The target is a bacterial endonuclease.

Target sequence: MPFHVYILRSESTNRFYIGQTQDLEERLVYHNANYSKSLRNRGPWHLVYKQGYSTRVEAVRRERQIKSWKDRDMIERLVRASR

Starting antibody Fv, numbered sequentially along each chain: VH: EVQLVESGGGLVRPGRSLRLSCTVSGFTSSINNISWVRQAPGKGLEWISFIFYSRSRGTKEYAASVKGRFTISRDDSKNIAYLQMNSLKTEDTAVYYCTRESYIIYRGVVIIFMDVWGQGTTVTVSS VL: DIQMTQSPSSLSASVGDRVTITCRTSQDIFKYLAWYQQKPGKAPKLLIFDASRLQTGVPSRFSGSGSGTVFTLTISSLQPEDFAAYYCQQNYSPKRTFGQGTRLEIK

All structures and binding outcomes here are computer predictions rather than measurements.

## Mutant 1

VH p.Ser30Ile + p.Tyr103Gly is predicted to be deleterious. In the parent, VH Ser30 only grazes target Asp23, while VH Tyr103, in CDR-H3, hydrogen-bonds to Glu25 and packs against Glu25 and Val29 on a target helix. The mutant cannot be placed reliably. Losing the tyrosine is the likelier cause, but the swaps are not separated here.

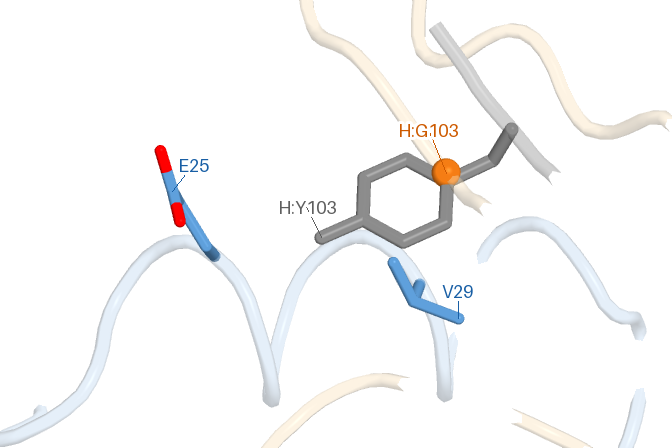
VH p.Tyr103Gly beside target Glu25 and Val29, with the old side chain gray, the new one orange and target residues blue. Only one of the repeated predictions is pictured each time, with dashes for its possible hydrogen bonds; the text counts only contacts that most of the models share.

## Mutant 2

VH p.Arg57Val is predicted to be neutral. This CDR-H2 arginine rests on target Tyr30, close to the like charge of target Arg27. Valine keeps the packing and removes the charge, so that repulsion seems to cost little.

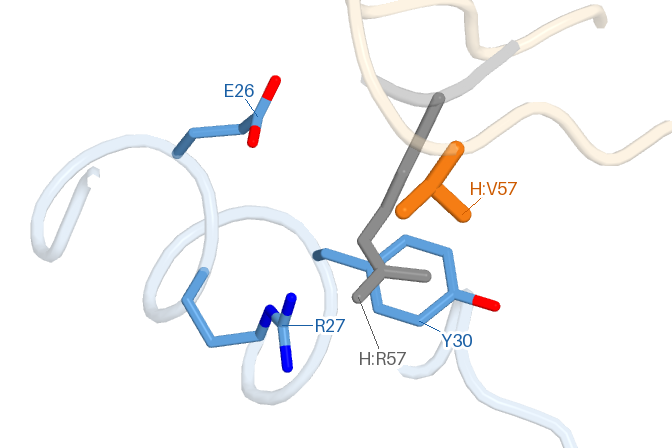
VH p.Arg57Val with target Glu26, Arg27 and Tyr30.

## Mutant 3

With VH p.Val109Thr + p.Ile112Phe, both in CDR-H3, the modelled interface improves. Threonine resembles valine in shape, but its hydroxyl turns packing on target His46 into a hydrogen bond. VH Ile112 reached only target Ala33, whereas the larger phenylalanine also covers Val29 and Asn32.

Elsewhere, VL Tyr32 gains a hydrogen bond to target Glu11, and VH loses packing on target Tyr35. Either swap could supply the benefit, and this mutant becomes the parent.

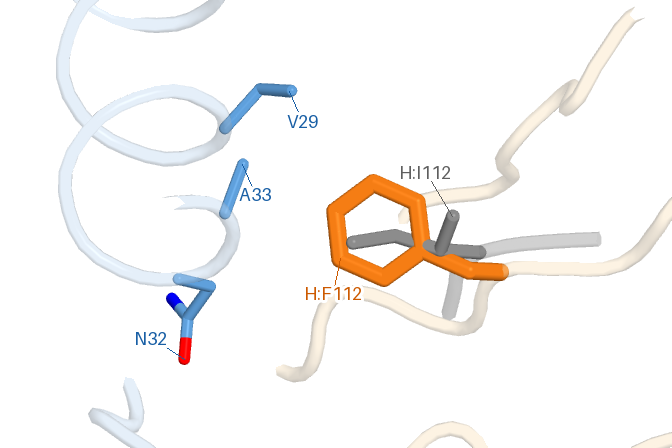
VH p.Ile112Phe with target Val29, Asn32 and Ala33.

## Mutant 4

VH p.Gly108Ala + VL p.Tyr92Ser is less likely to bind, by the model. The backbone of VH Gly108 hydrogen-bonds to His46 and Leu47 on a target strand. Alanine keeps the Leu47 bond and adds packing there, but loses the His46 bond. In CDR-L3, serine hardly reaches target Pro44, which the tyrosine covered. Either loss may matter, as may reduced VH packing on the target helix.

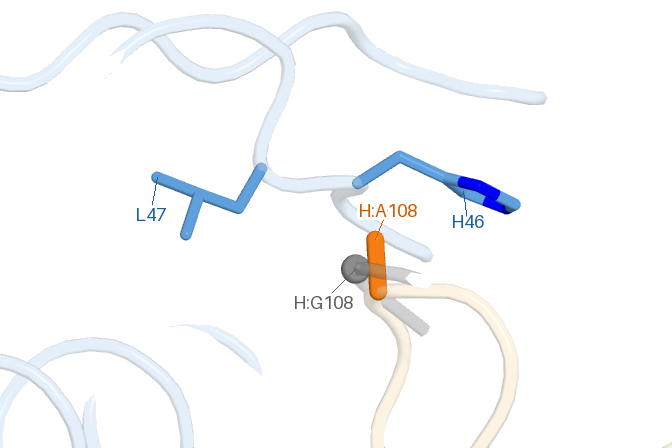
VH p.Gly108Ala with target His46 and Leu47.

## Mutant 5

Predicted binding is essentially unchanged by VL p.Phe30Ile + p.Pro94Asp. In CDR-L1, isoleucine packs on target Glu11 as phenylalanine did. In CDR-L3, aspartate lies against target Asn34, whereas proline met Tyr35. VH Thr59 picks up that tyrosine, perhaps offsetting some lost VH packing on the helix.

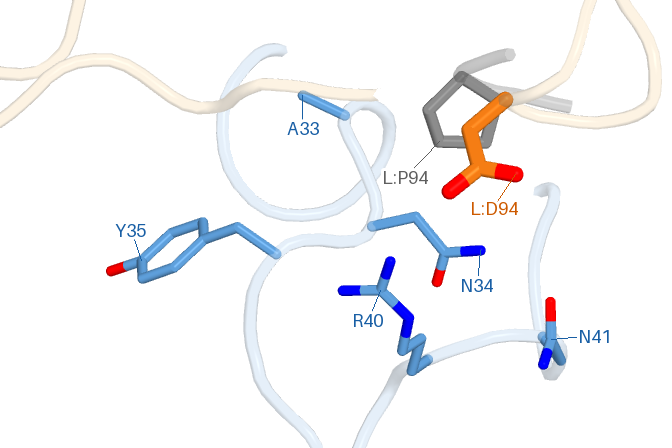
VL p.Pro94Asp with target Ala33, Asn34, Tyr35, Arg40 and Asn41.

## Mutant 6

VH p.Arg57Ile leaves the modelled interface about as good as the parent's. Isoleucine, like arginine and valine, sits against target Tyr30, suggesting that this contact needs no particular charge or length.

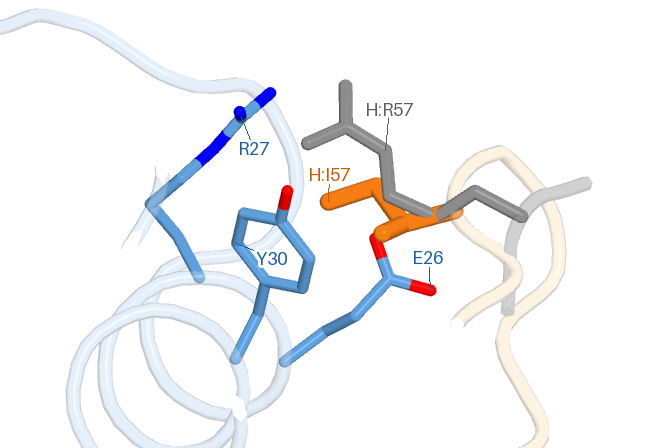
VH p.Arg57Ile with target Glu26, Arg27 and Tyr30.

## Mutant 7

VH p.Tyr103Gly alone is predicted to destabilize the complex severely. Glycine has neither a hydroxyl for target Glu25 nor a ring to cover Val29, and no dependable binding arrangement emerges. This isolates a swap from mutant 1 and marks the tyrosine as a likely anchor, although added loop flexibility could contribute.

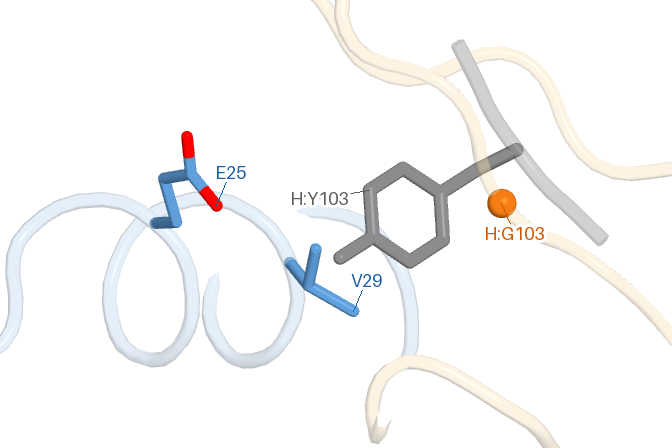
VH p.Tyr103Gly with target Glu25 and Val29.

## Mutant 8

For VH p.Ile105Tyr + VL p.Pro94Leu, predicted binding is much weaker. In the parent, VH Ile105 of CDR-H3 fits against target Glu25 and Leu28, and VL Pro94 meets target Tyr35. Both replacements are bulkier and might crowd their sites, but the mutant's placement is too uncertain to show this.

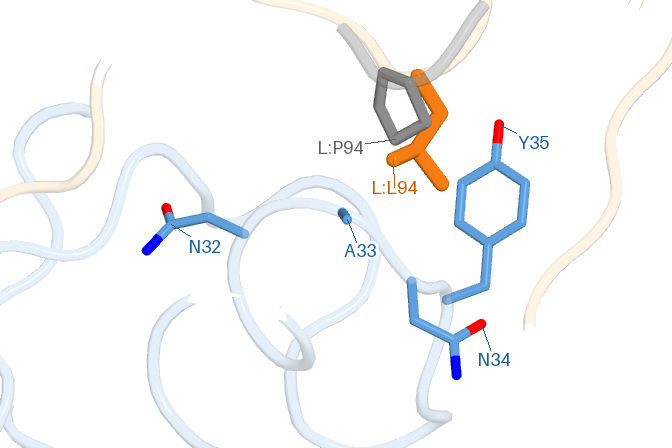
VL p.Pro94Leu with target Asn32, Ala33, Asn34 and Tyr35.

## Mutant 9

The modelled interface deteriorates sharply with VH p.Tyr103Ala + p.Ile105Met, and the complex has no trustworthy geometry. Alanine cannot supply the tyrosine's hydrogen bond to target Glu25 or its broad packing. That could explain the result, leaving it open whether flexible methionine can replace isoleucine against target Leu28.

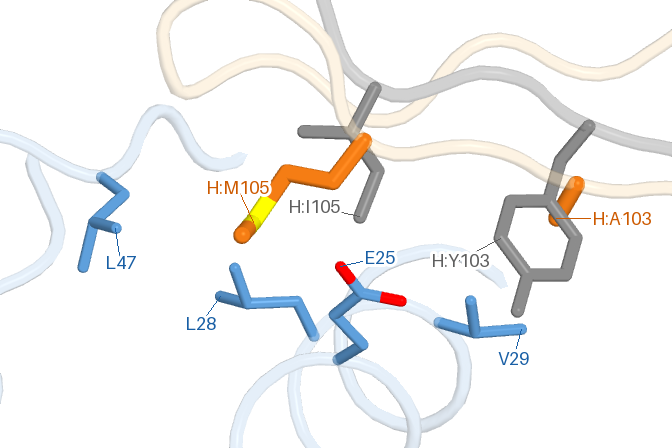
VH p.Tyr103Ala + p.Ile105Met with target Glu25, Leu28, Val29 and Leu47.

## Mutant 10

VH p.Asn33Ile is predicted to be beneficial. The CDR-H1 asparagine has no consistent target contact, and isoleucine only brushes target Val29. Meanwhile, VH Arg57 gains packing and a salt bridge with target Glu26. So little direct contact suggests an indirect effect, perhaps through the positioning of neighboring loops. The swap is carried forward.

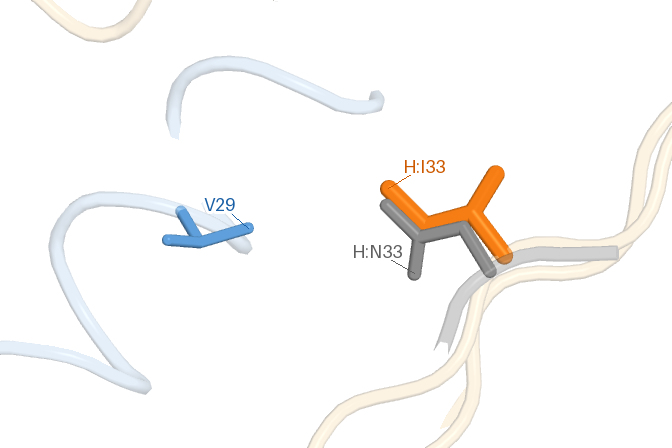
VH p.Asn33Ile with target Val29.

## Mutant 11

VH p.Phe52Ile + VL p.Pro94Ala weakens predicted binding. The CDR-H2 phenylalanine spans target Val29, Tyr30 and Ala33, while isoleucine retains only Tyr30. Alanine reduces the proline's packing on target Asn34 and Tyr35 to a faint touch at Ala33 and Asn34. VH Gly108 also loses its bond to target His46. Thinner coverage is a plausible cause, though neither swap is isolated.

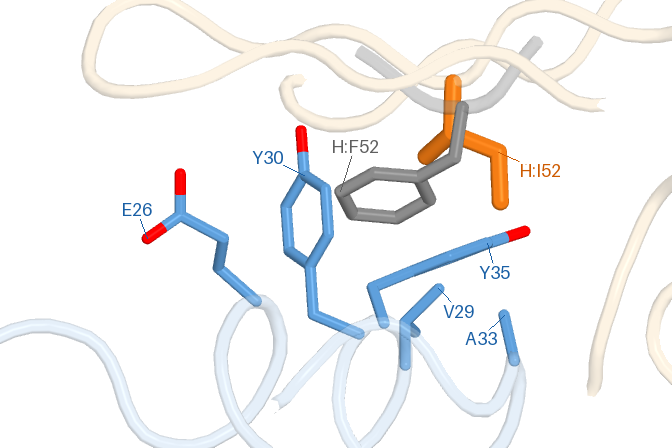
VH p.Phe52Ile with target Glu26, Val29, Tyr30, Ala33 and Tyr35.

## Mutant 12

VL p.Tyr32Arg + p.Pro94Ala is predicted to stabilize the complex. In CDR-L1, arginine keeps the tyrosine's packing on target Pro44 but gives up its contacts with Glu11. Alanine retains target Tyr35 while leaving Asn34. VH Phe50 regains target Tyr35, and VH Thr109 moves its hydrogen bond from target His46 to the Trp45 backbone.

These exchanges do not clearly explain the gain, but they suggest that alanine is tolerable and cast suspicion on VH p.Phe52Ile in mutant 11. Both VL swaps join the parent.

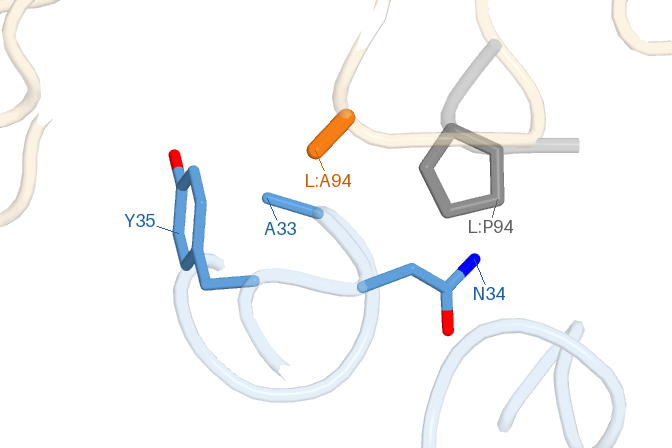
VL p.Pro94Ala with target Ala33, Asn34 and Tyr35.

## Mutant 13

VH p.Phe112Gly makes the antibody less likely to bind, by the model. The ring lies across target Val29, Asn32 and Ala33, whereas glycine makes no lasting contact. This single swap supports the value of burying that helix surface.

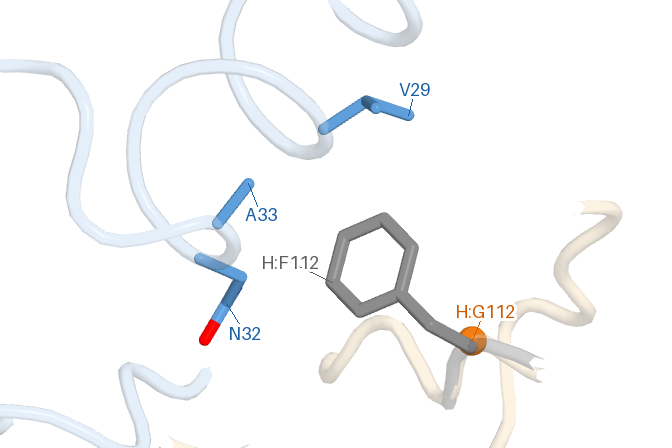
VH p.Phe112Gly with target Val29, Asn32 and Ala33.

## Mutant 14

The predicted effect of VH p.Arg57His is neutral. Histidine trades the salt bridge with target Glu26 for a hydrogen bond, packs on target Arg27 and stays against Tyr30. The salt bridge therefore looks replaceable. Every residue tried here preserves the Tyr30 contact.

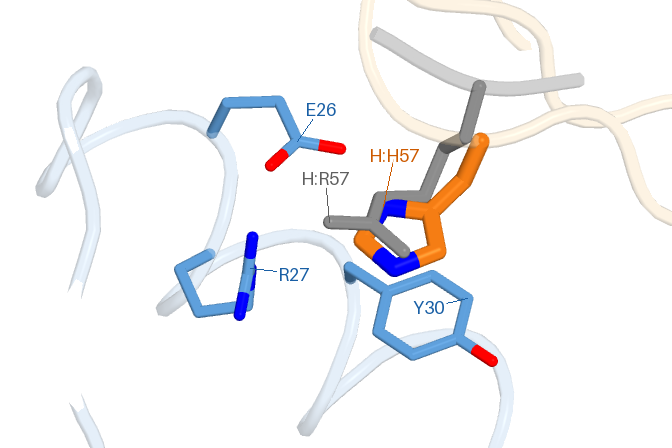
VH p.Arg57His with target Glu26, Arg27 and Tyr30.

## Mutant 15

VL p.Arg32Trp + p.Arg96Trp is predicted to be strongly deleterious. VL Trp32 keeps target Pro44 and adds target Asn32. In CDR-L3, VL Trp96 skims target Tyr35, where arginine skimmed Ala33. VH Thr109 switches its hydrogen bond from target Trp45 back to His46. These modest changes do not account for so large a drop. Added bulk or lost positive charge may be responsible.

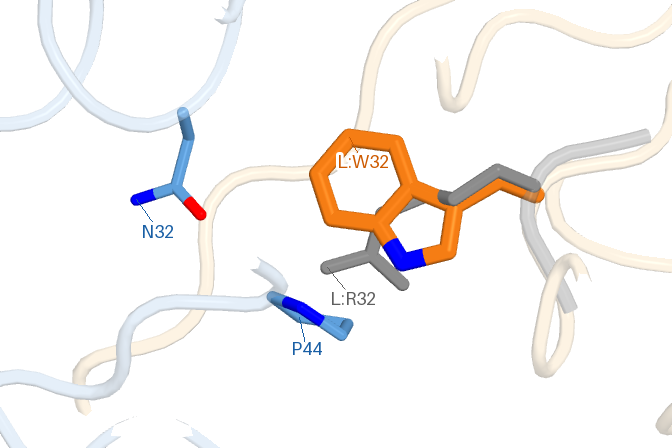
VL p.Arg32Trp with target Asn32 and Pro44.

## The resulting design

The best design is mutant 12, which carries VH p.Asn33Ile + p.Val109Thr + p.Ile112Phe and VL p.Tyr32Arg + p.Pro94Ala. Its predicted binding is far stronger than that of the starting antibody, and its interface is modelled with confidence.

Final sequence: VH: EVQLVESGGGLVRPGRSLRLSCTVSGFTSSINIISWVRQAPGKGLEWISFIFYSRSRGTKEYAASVKGRFTISRDDSKNIAYLQMNSLKTEDTAVYYCTRESYIIYRGTVIFFMDVWGQGTTVTVSS VL: DIQMTQSPSSLSASVGDRVTITCRTSQDIFKRLAWYQQKPGKAPKLLIFDASRLQTGVPSRFSGSGSGTVFTLTISSLQPEDFAAYYCQQNYSAKRTFGQGTRLEIK

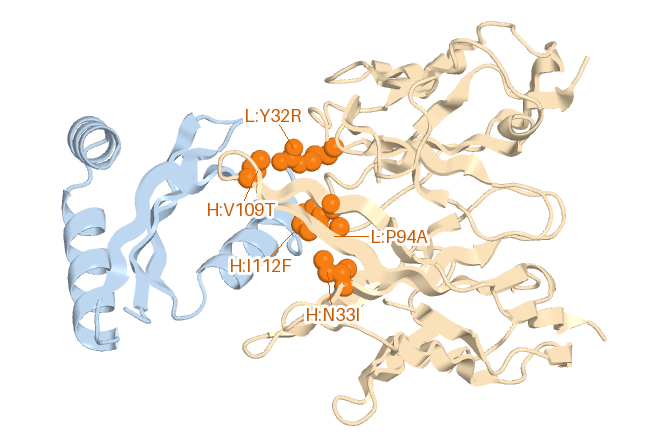
The final complex, with the target pale blue, the antibody pale orange and side chains that differ from the start as orange spheres.

## What the target wants

The predictions favor broad coverage of the target helix from Glu25 to Ala33. The clearest needs are tyrosine at VH 103, to bond with target Glu25 and cover Val29, and a large hydrophobic side chain such as phenylalanine at VH 112. Isoleucine is favored over asparagine at VH 33, while VH 57 accepts varied side chains against target Tyr30.

Paired swaps give less certain support to phenylalanine at VH 52 and isoleucine at VH 105 on the helix, and to glycine at VH 108 and threonine at VH 109 for hydrogen bonds along the target strand. At the target's loops, they favor VL Tyr92 and Arg32 near Pro44, with VL Ala94 beside Tyr35.

The model argues against stripping the rings from VH 103 or 112, against combining VH Tyr105 with VL Leu94, and against placing tryptophan at both VL 32 and 96.